Student: The target is the hydrogenase maturation peptidase HycI from Chloroflexota: MPRVAFVGIGNEFNADDCVGPLIARKLAAKLKPRENVLILDAGTAPENFSGTLRKFQPDLVVLIDAVDMEQPVGTIAWLPWDAVEGMDAFTHGLPPSVLGAYLRQELGCEVGILGIQPASLTFDQPPAREVIASVTRMMGRIIKILNYQNY

The starting antibody Fv, numbered sequentially along its heavy (H:) and light (L:) chains, is: VH: EVQLQQSGPGLVKPSQTLSLTCAISGDSINNASYSWNWIRQSPSRGLEWLGRTFVHYHGYNDYAVSVKSRITINPDTSKNQFSLQLNSVTPEDTAVYYCARVGISGGSSGAYLALGVWGQGTMVTVSS VL: QAVVTQPASVSGSPGQSITISCTGTSSAIGYNGYISWYQQHPGKAPKLIIYEVSKRPSGISYRFSGSKSGNTASLTISGLQAEDEANYYCSSYTYGISFGGGTKVTVL

Tutor: Every structure and binding outcome here comes from prediction rather than measurement.

Student: The first trial changes L:serine 27 to arginine and L:tyrosine 95 to arginine. What happens?

Tutor: L:Ser27 only grazes target Asp68, Asp88 and Ala89, while L:Tyr95 hydrogen-bonds to target Glu85. The variant is superior by the score and becomes the parent sequence. L:Arg27 forms salt bridges with both aspartates, whereas L:Arg95 just brushes target residues 84 to 88. Positive charge probably suits this acidic patch, though neither mutation is tested alone.

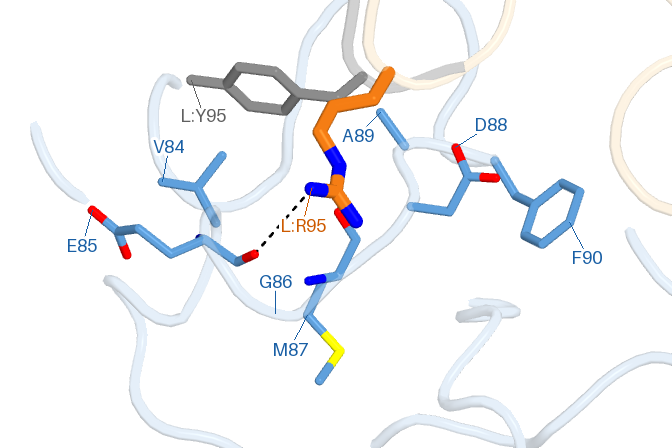
L:tyrosine 95 to arginine near target Glu85 and Asp88, with the old side chain gray, the new orange and the target blue. Dashes in these pictures mark polar contacts in a single prediction; a bond that most other predictions lack is treated as absent in the text.

Student: What about H:serine 105 to lysine, H:glycine 106 to leucine and H:leucine 113 to methionine?

Tutor: H:Ser105 hydrogen-bonds to target Glu47, H:Gly106 pairs backbones with target Thr44, and H:Leu113 skims target His92 and Gly93. The result is about level, so the parent sequence stays. The lysine makes a salt bridge with Glu47 and the other two add packing, but the Thr44 backbone bond goes, as do H:His56's contacts with target Tyr102. Gains and losses may cancel.

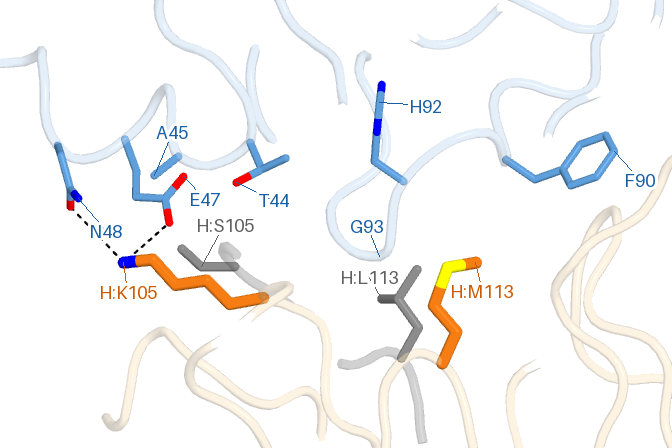
H:serine 105 to lysine and H:leucine 113 to methionine, with target Glu47, His92 and Gly93.

Student: And H:histidine 58 to glutamate with L:tyrosine 34 to lysine?

Tutor: H:His58 lies against target Tyr102 and Gln105 and hydrogen-bonds to Glu106, while L:Tyr34 hydrogen-bonds to target Asn14. By the score this pair is far inferior, and no reliable complex is predicted. Glutamate may repel Glu106, although the lysine could also be responsible.

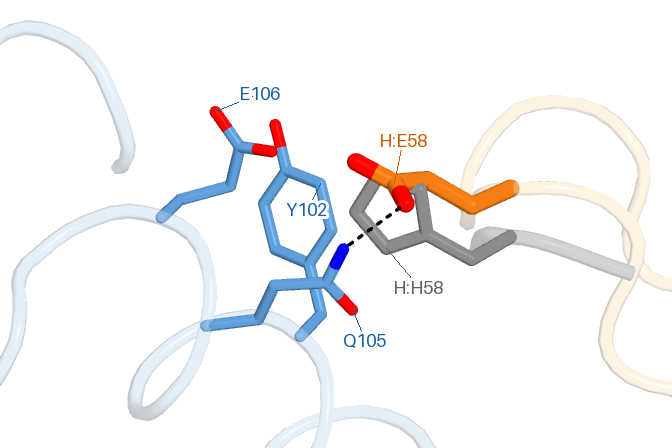
H:histidine 58 to glutamate, with target Tyr102, Gln105 and Glu106.

Student: How do L:glycine 30 to histidine and L:tyrosine 31 to threonine fare?

Tutor: L:Gly30 hardly reaches target Thr122, and L:Tyr31 rests on target Ser120. The variant is markedly inferior by the score. The histidine bonds to Ser120's backbone and meets target Phe123, but the threonine makes only glancing contact, and H:Ile104 leaves target Leu94. Position 31 may need a longer side chain, or the loop may need its glycine.

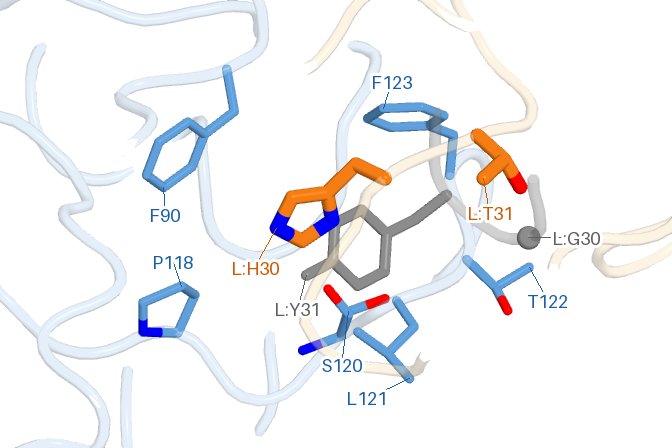
Overlay of L:glycine 30 to histidine and L:tyrosine 31 to threonine, with target Ser120 to Phe123.

Student: Next come H:isoleucine 104 to asparagine, H:leucine 113 to serine and L:arginine 27 to glutamate.

Tutor: H:Ile104 covers target Gly93 and Leu94, H:Leu113 grazes the same loop, and L:Arg27 pairs with target Asp68 and Asp88. This trial is far inferior by the score, with no dependable placement of the antibody. Reversing a charge beside acids and removing hydrophobic cover are both plausible causes.

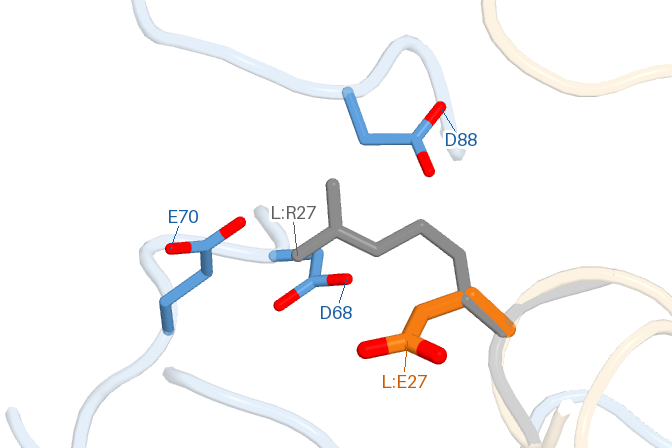
Overlay of L:arginine 27 to glutamate, with target Asp68, Glu70 and Asp88.

Student: What does H:tyrosine 112 to glycine do alone?

Tutor: H:Tyr112 leans on target Thr44. The mutant is greatly inferior by the score, and its binding mode is uncertain. That small contact hardly explains so much; glycine may make the CDR-H3 loop too flexible.

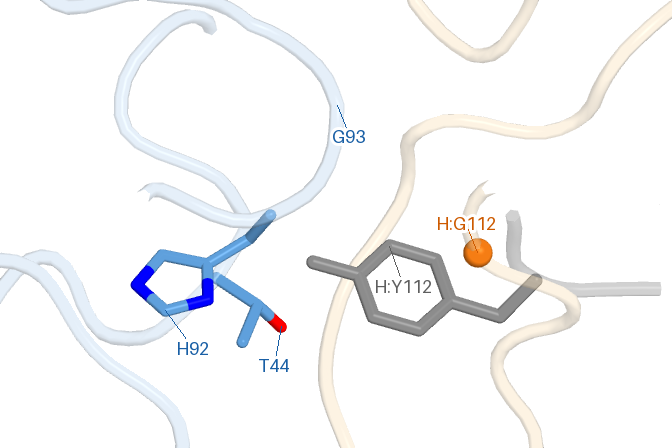
Overlay of H:tyrosine 112 to glycine, with target Thr44, His92 and Gly93.

Student: And H:tyrosine 57 to histidine?

Tutor: H:Tyr57 nestles among target Glu47, Leu94, Val98 and Tyr102. Histidine is far inferior by the score. It keeps the last three contacts but misses Glu47, and H:Ile104 slips off Leu94. A smaller, more polar ring probably fills this largely hydrophobic site less well.

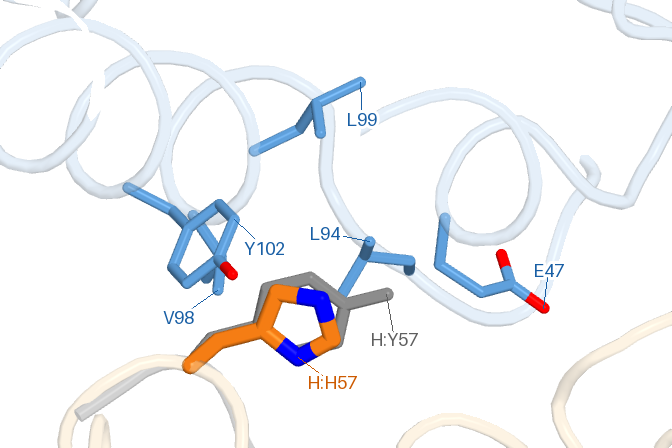
H:tyrosine 57 to histidine, with target Glu47, Leu94, Val98 and Tyr102.

Student: What follows from H:glycine 106 to serine with L:arginine 27 to serine?

Tutor: H:Gly106 bonds through its backbone to target Thr44, and L:Arg27 bridges to target Asp68 and Asp88. The pair is inferior by the score, by a wide margin. H:Ser106 still hydrogen-bonds to Thr44, but the backbone pairing disappears, and L:Ser27 holds no lasting contact. Either loss could matter.

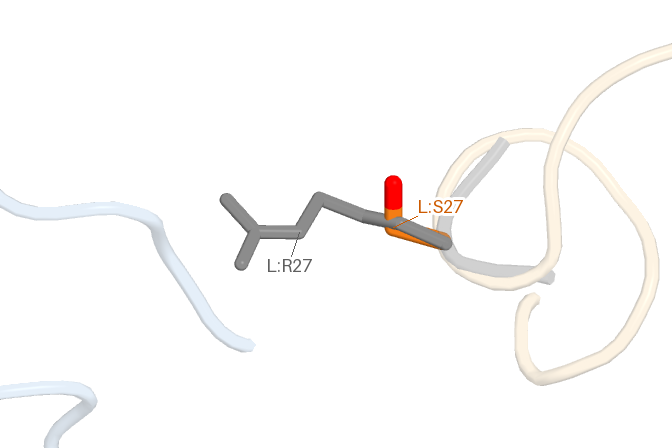
Overlay of L:arginine 27 to serine, with no target residue near enough to draw.

Student: How about H:glycine 103 to asparagine, L:tyrosine 31 to arginine and L:glycine 96 to arginine?

Tutor: Neither glycine steadily touches the target, and L:Tyr31 sits against target Ser120. This combination is superior by the score, so all three mutations enter the parent sequence. L:Arg31 forms a salt bridge with target Asp68, contacts Ala119 and pairs backbones with Leu121. L:Arg95 settles against target Pro95, while L:Arg27 loses its bridge to target Asp88. The new charge pair is a plausible cause, but H:Asn103 and L:Arg96, despite making no steady contact, could help indirectly.

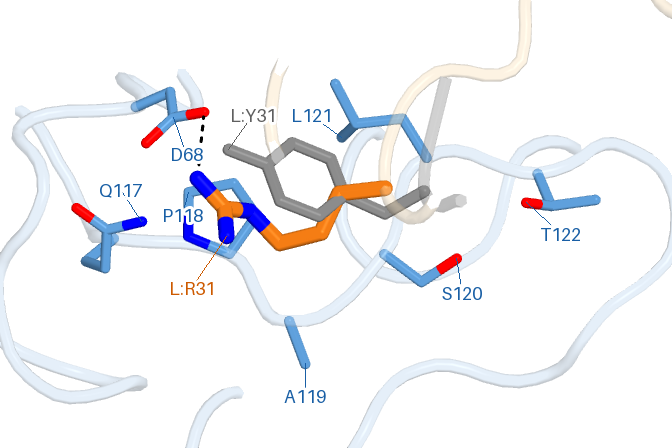
L:tyrosine 31 to arginine, with target Asp68, Ala119 and Leu121.

Student: What happens with H:leucine 113 to proline?

Tutor: In this parent sequence, H:Leu113 lies against target His92 and Gly93. Proline is superior by the score and is carried forward. It keeps the Gly93 contact, H:Tyr112 gains a hydrogen bond to that residue's backbone, and H:Tyr57 picks up packing against target Glu47. L:Tyr34 trades its bond with target Asn14 for one to Thr91's backbone, and H:Gly106 loses a bond to target Thr44. Proline restricts the backbone and may hold CDR-H3 in a suitable shape.

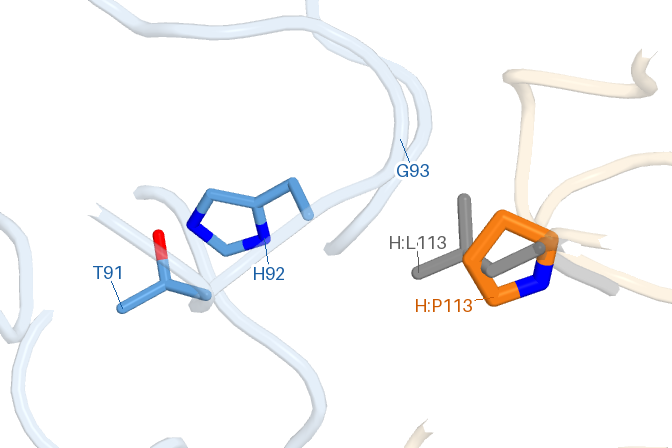
H:leucine 113 to proline, with target Thr91, His92 and Gly93.

Student: And H:tyrosine 112 to serine?

Tutor: H:Tyr112 now hydrogen-bonds to the backbone of target Gly93. Serine is roughly equal by the score and is not kept. It has no steady target contact, but H:Ile104 gains a backbone bond with target Leu94. The ring seems dispensable here, which fits glycine having harmed the loop's shape, though that trial had a different parent sequence.

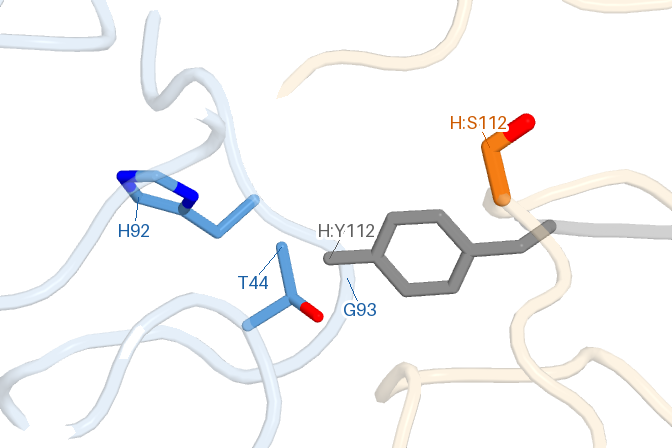
H:tyrosine 112 to serine, with target Thr44, His92 and Gly93.

Student: What of H:tyrosine 57 to valine with H:tyrosine 60 to asparagine?

Tutor: H:Tyr57 contacts target Glu47, Leu94, Val98 and Tyr102, while H:Tyr60 covers target Val98 and Ala101 and hydrogen-bonds to Glu85. The variant is far inferior by the score and yields no trustworthy complex. The shorter side chains probably cannot cover the target helix as the rings do.

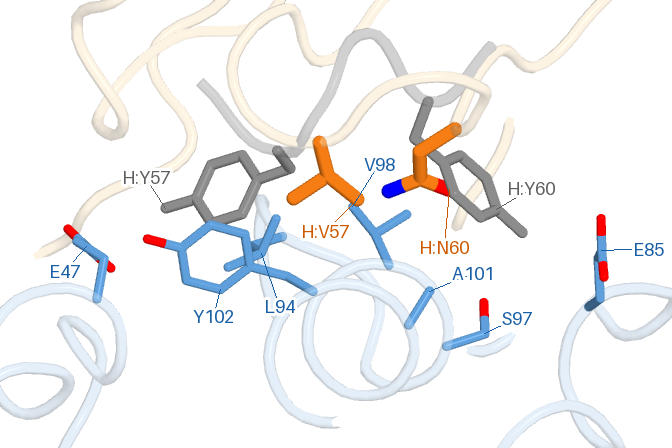
Overlay of H:tyrosine 57 to valine and H:tyrosine 60 to asparagine, with target Val98, Ala101 and Tyr102.

Student: Then H:serine 105 to glycine, H:glycine 107 to serine and L:arginine 27 to serine?

Tutor: H:Ser105 bonds to target Glu47, H:Gly107 skims target Thr44 and Ala45, and L:Arg27 now pairs with target Glu70. The score is little changed, and the parent sequence stands. H:Gly105 grazes Thr44, H:Ser107 has no steady partner, and L:Ser27 meets target Ala89. H:His56 loses target Tyr102, and H:Tyr57 loses Glu47. Perhaps L:Arg27 matters less once L:Arg31 engages target Asp68, but the contacts do not explain why the other losses are tolerated.

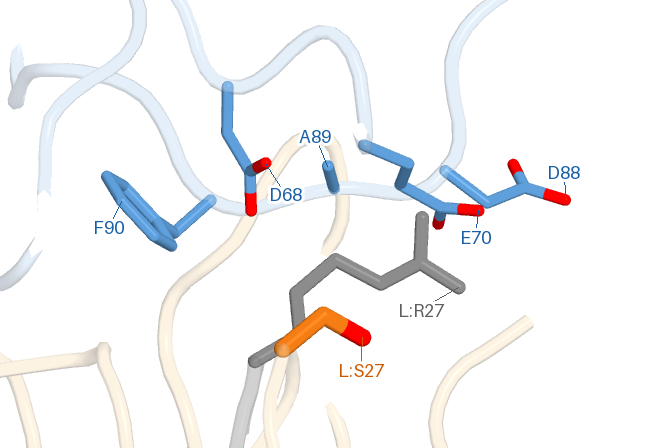
L:arginine 27 to serine, with target Glu70, Asp88 and Ala89.

Student: How do H:serine 105 to glycine, L:glycine 33 to methionine and L:tyrosine 34 to methionine compare?

Tutor: H:Ser105 bonds to target Glu47, L:Gly33 brushes target Leu121 and Thr122, and L:Tyr34 rests on target Thr91 and bonds to its backbone. By the score the variant is much inferior, with no convincing bound arrangement. Since H:Gly105 is tolerated in the previous combination, suspicion falls on the methionines, which may crowd the loop or remove a useful hydrogen bond.

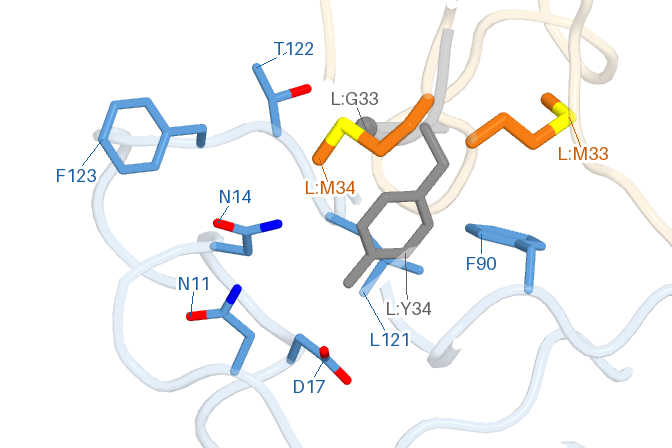
Overlay of L:glycine 33 to methionine and L:tyrosine 34 to methionine, with target Asn14, Phe90 and Leu121.

Student: And H:histidine 56 to tryptophan with L:glutamate 52 to asparagine?

Tutor: H:His56 touches and hydrogen-bonds to target Tyr102, and L:Glu52 hydrogen-bonds to target Asn14. This pair is far inferior by the score, and the antibody cannot be placed reliably. Tryptophan may be too bulky, or the new asparagine too short to reach its partner.

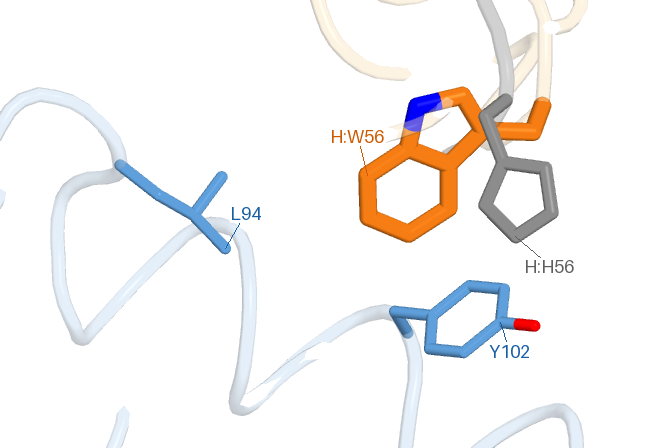
Overlay of H:histidine 56 to tryptophan, with target Leu94 and Tyr102.

Student: Which design is best overall?

Tutor: It is the parent sequence left by the proline trial: VH: EVQLQQSGPGLVKPSQTLSLTCAISGDSINNASYSWNWIRQSPSRGLEWLGRTFVHYHGYNDYAVSVKSRITINPDTSKNQFSLQLNSVTPEDTAVYYCARVNISGGSSGAYPALGVWGQGTMVTVSS VL: QAVVTQPASVSGSPGQSITISCTGTSRAIGRNGYISWYQQHPGKAPKLIIYEVSKRPSGISYRFSGSKSGNTASLTISGLQAEDEANYYCSSYTRRISFGGGTKVTVL

It carries H:Asn103, H:Pro113, L:Arg27, L:Arg31, L:Arg95 and L:Arg96. By the score it is far superior to the start, and its interface is predicted with confidence.

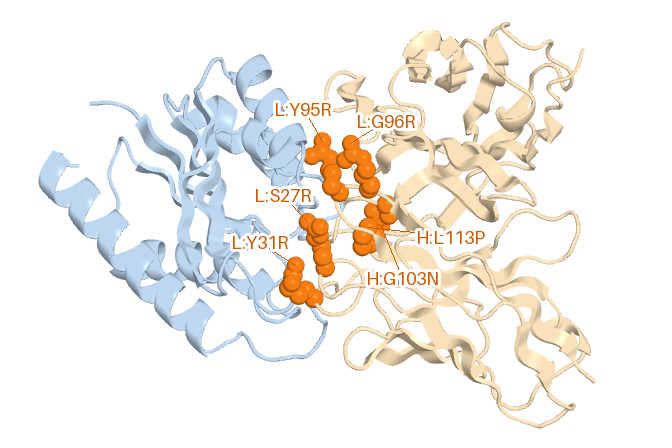
The whole final complex, with the target pale blue, the binder pale orange and the mutated side chains as orange spheres.

Student: So what does this target want from a binder?

Tutor: The predictions favor aromatic cover over target Leu94, Val98 and Tyr102, supplied by H:Phe54, H:Tyr57 and H:Tyr60, with hydrogen bonds from H:His56 and H:His58. Of these, only H:Tyr57 is tested alone. They also favor light-chain arginines facing target Asp68, Glu70, Glu85 and Asp88, although L:Arg27 looks replaceable in the final design. Along target Thr91 to Leu94, they favor packing from H:Ile104 and a rigid H:Pro113, with L:Tyr34 and L:Tyr93 bonding to the target's backbone.

They disfavor histidine at H:57 and glycine at H:112. Less certainly, since the evidence comes from combined mutations, they disfavor acids at H:58 or L:27, added bulk at H:56 or L:33, and replacing L:Tyr34.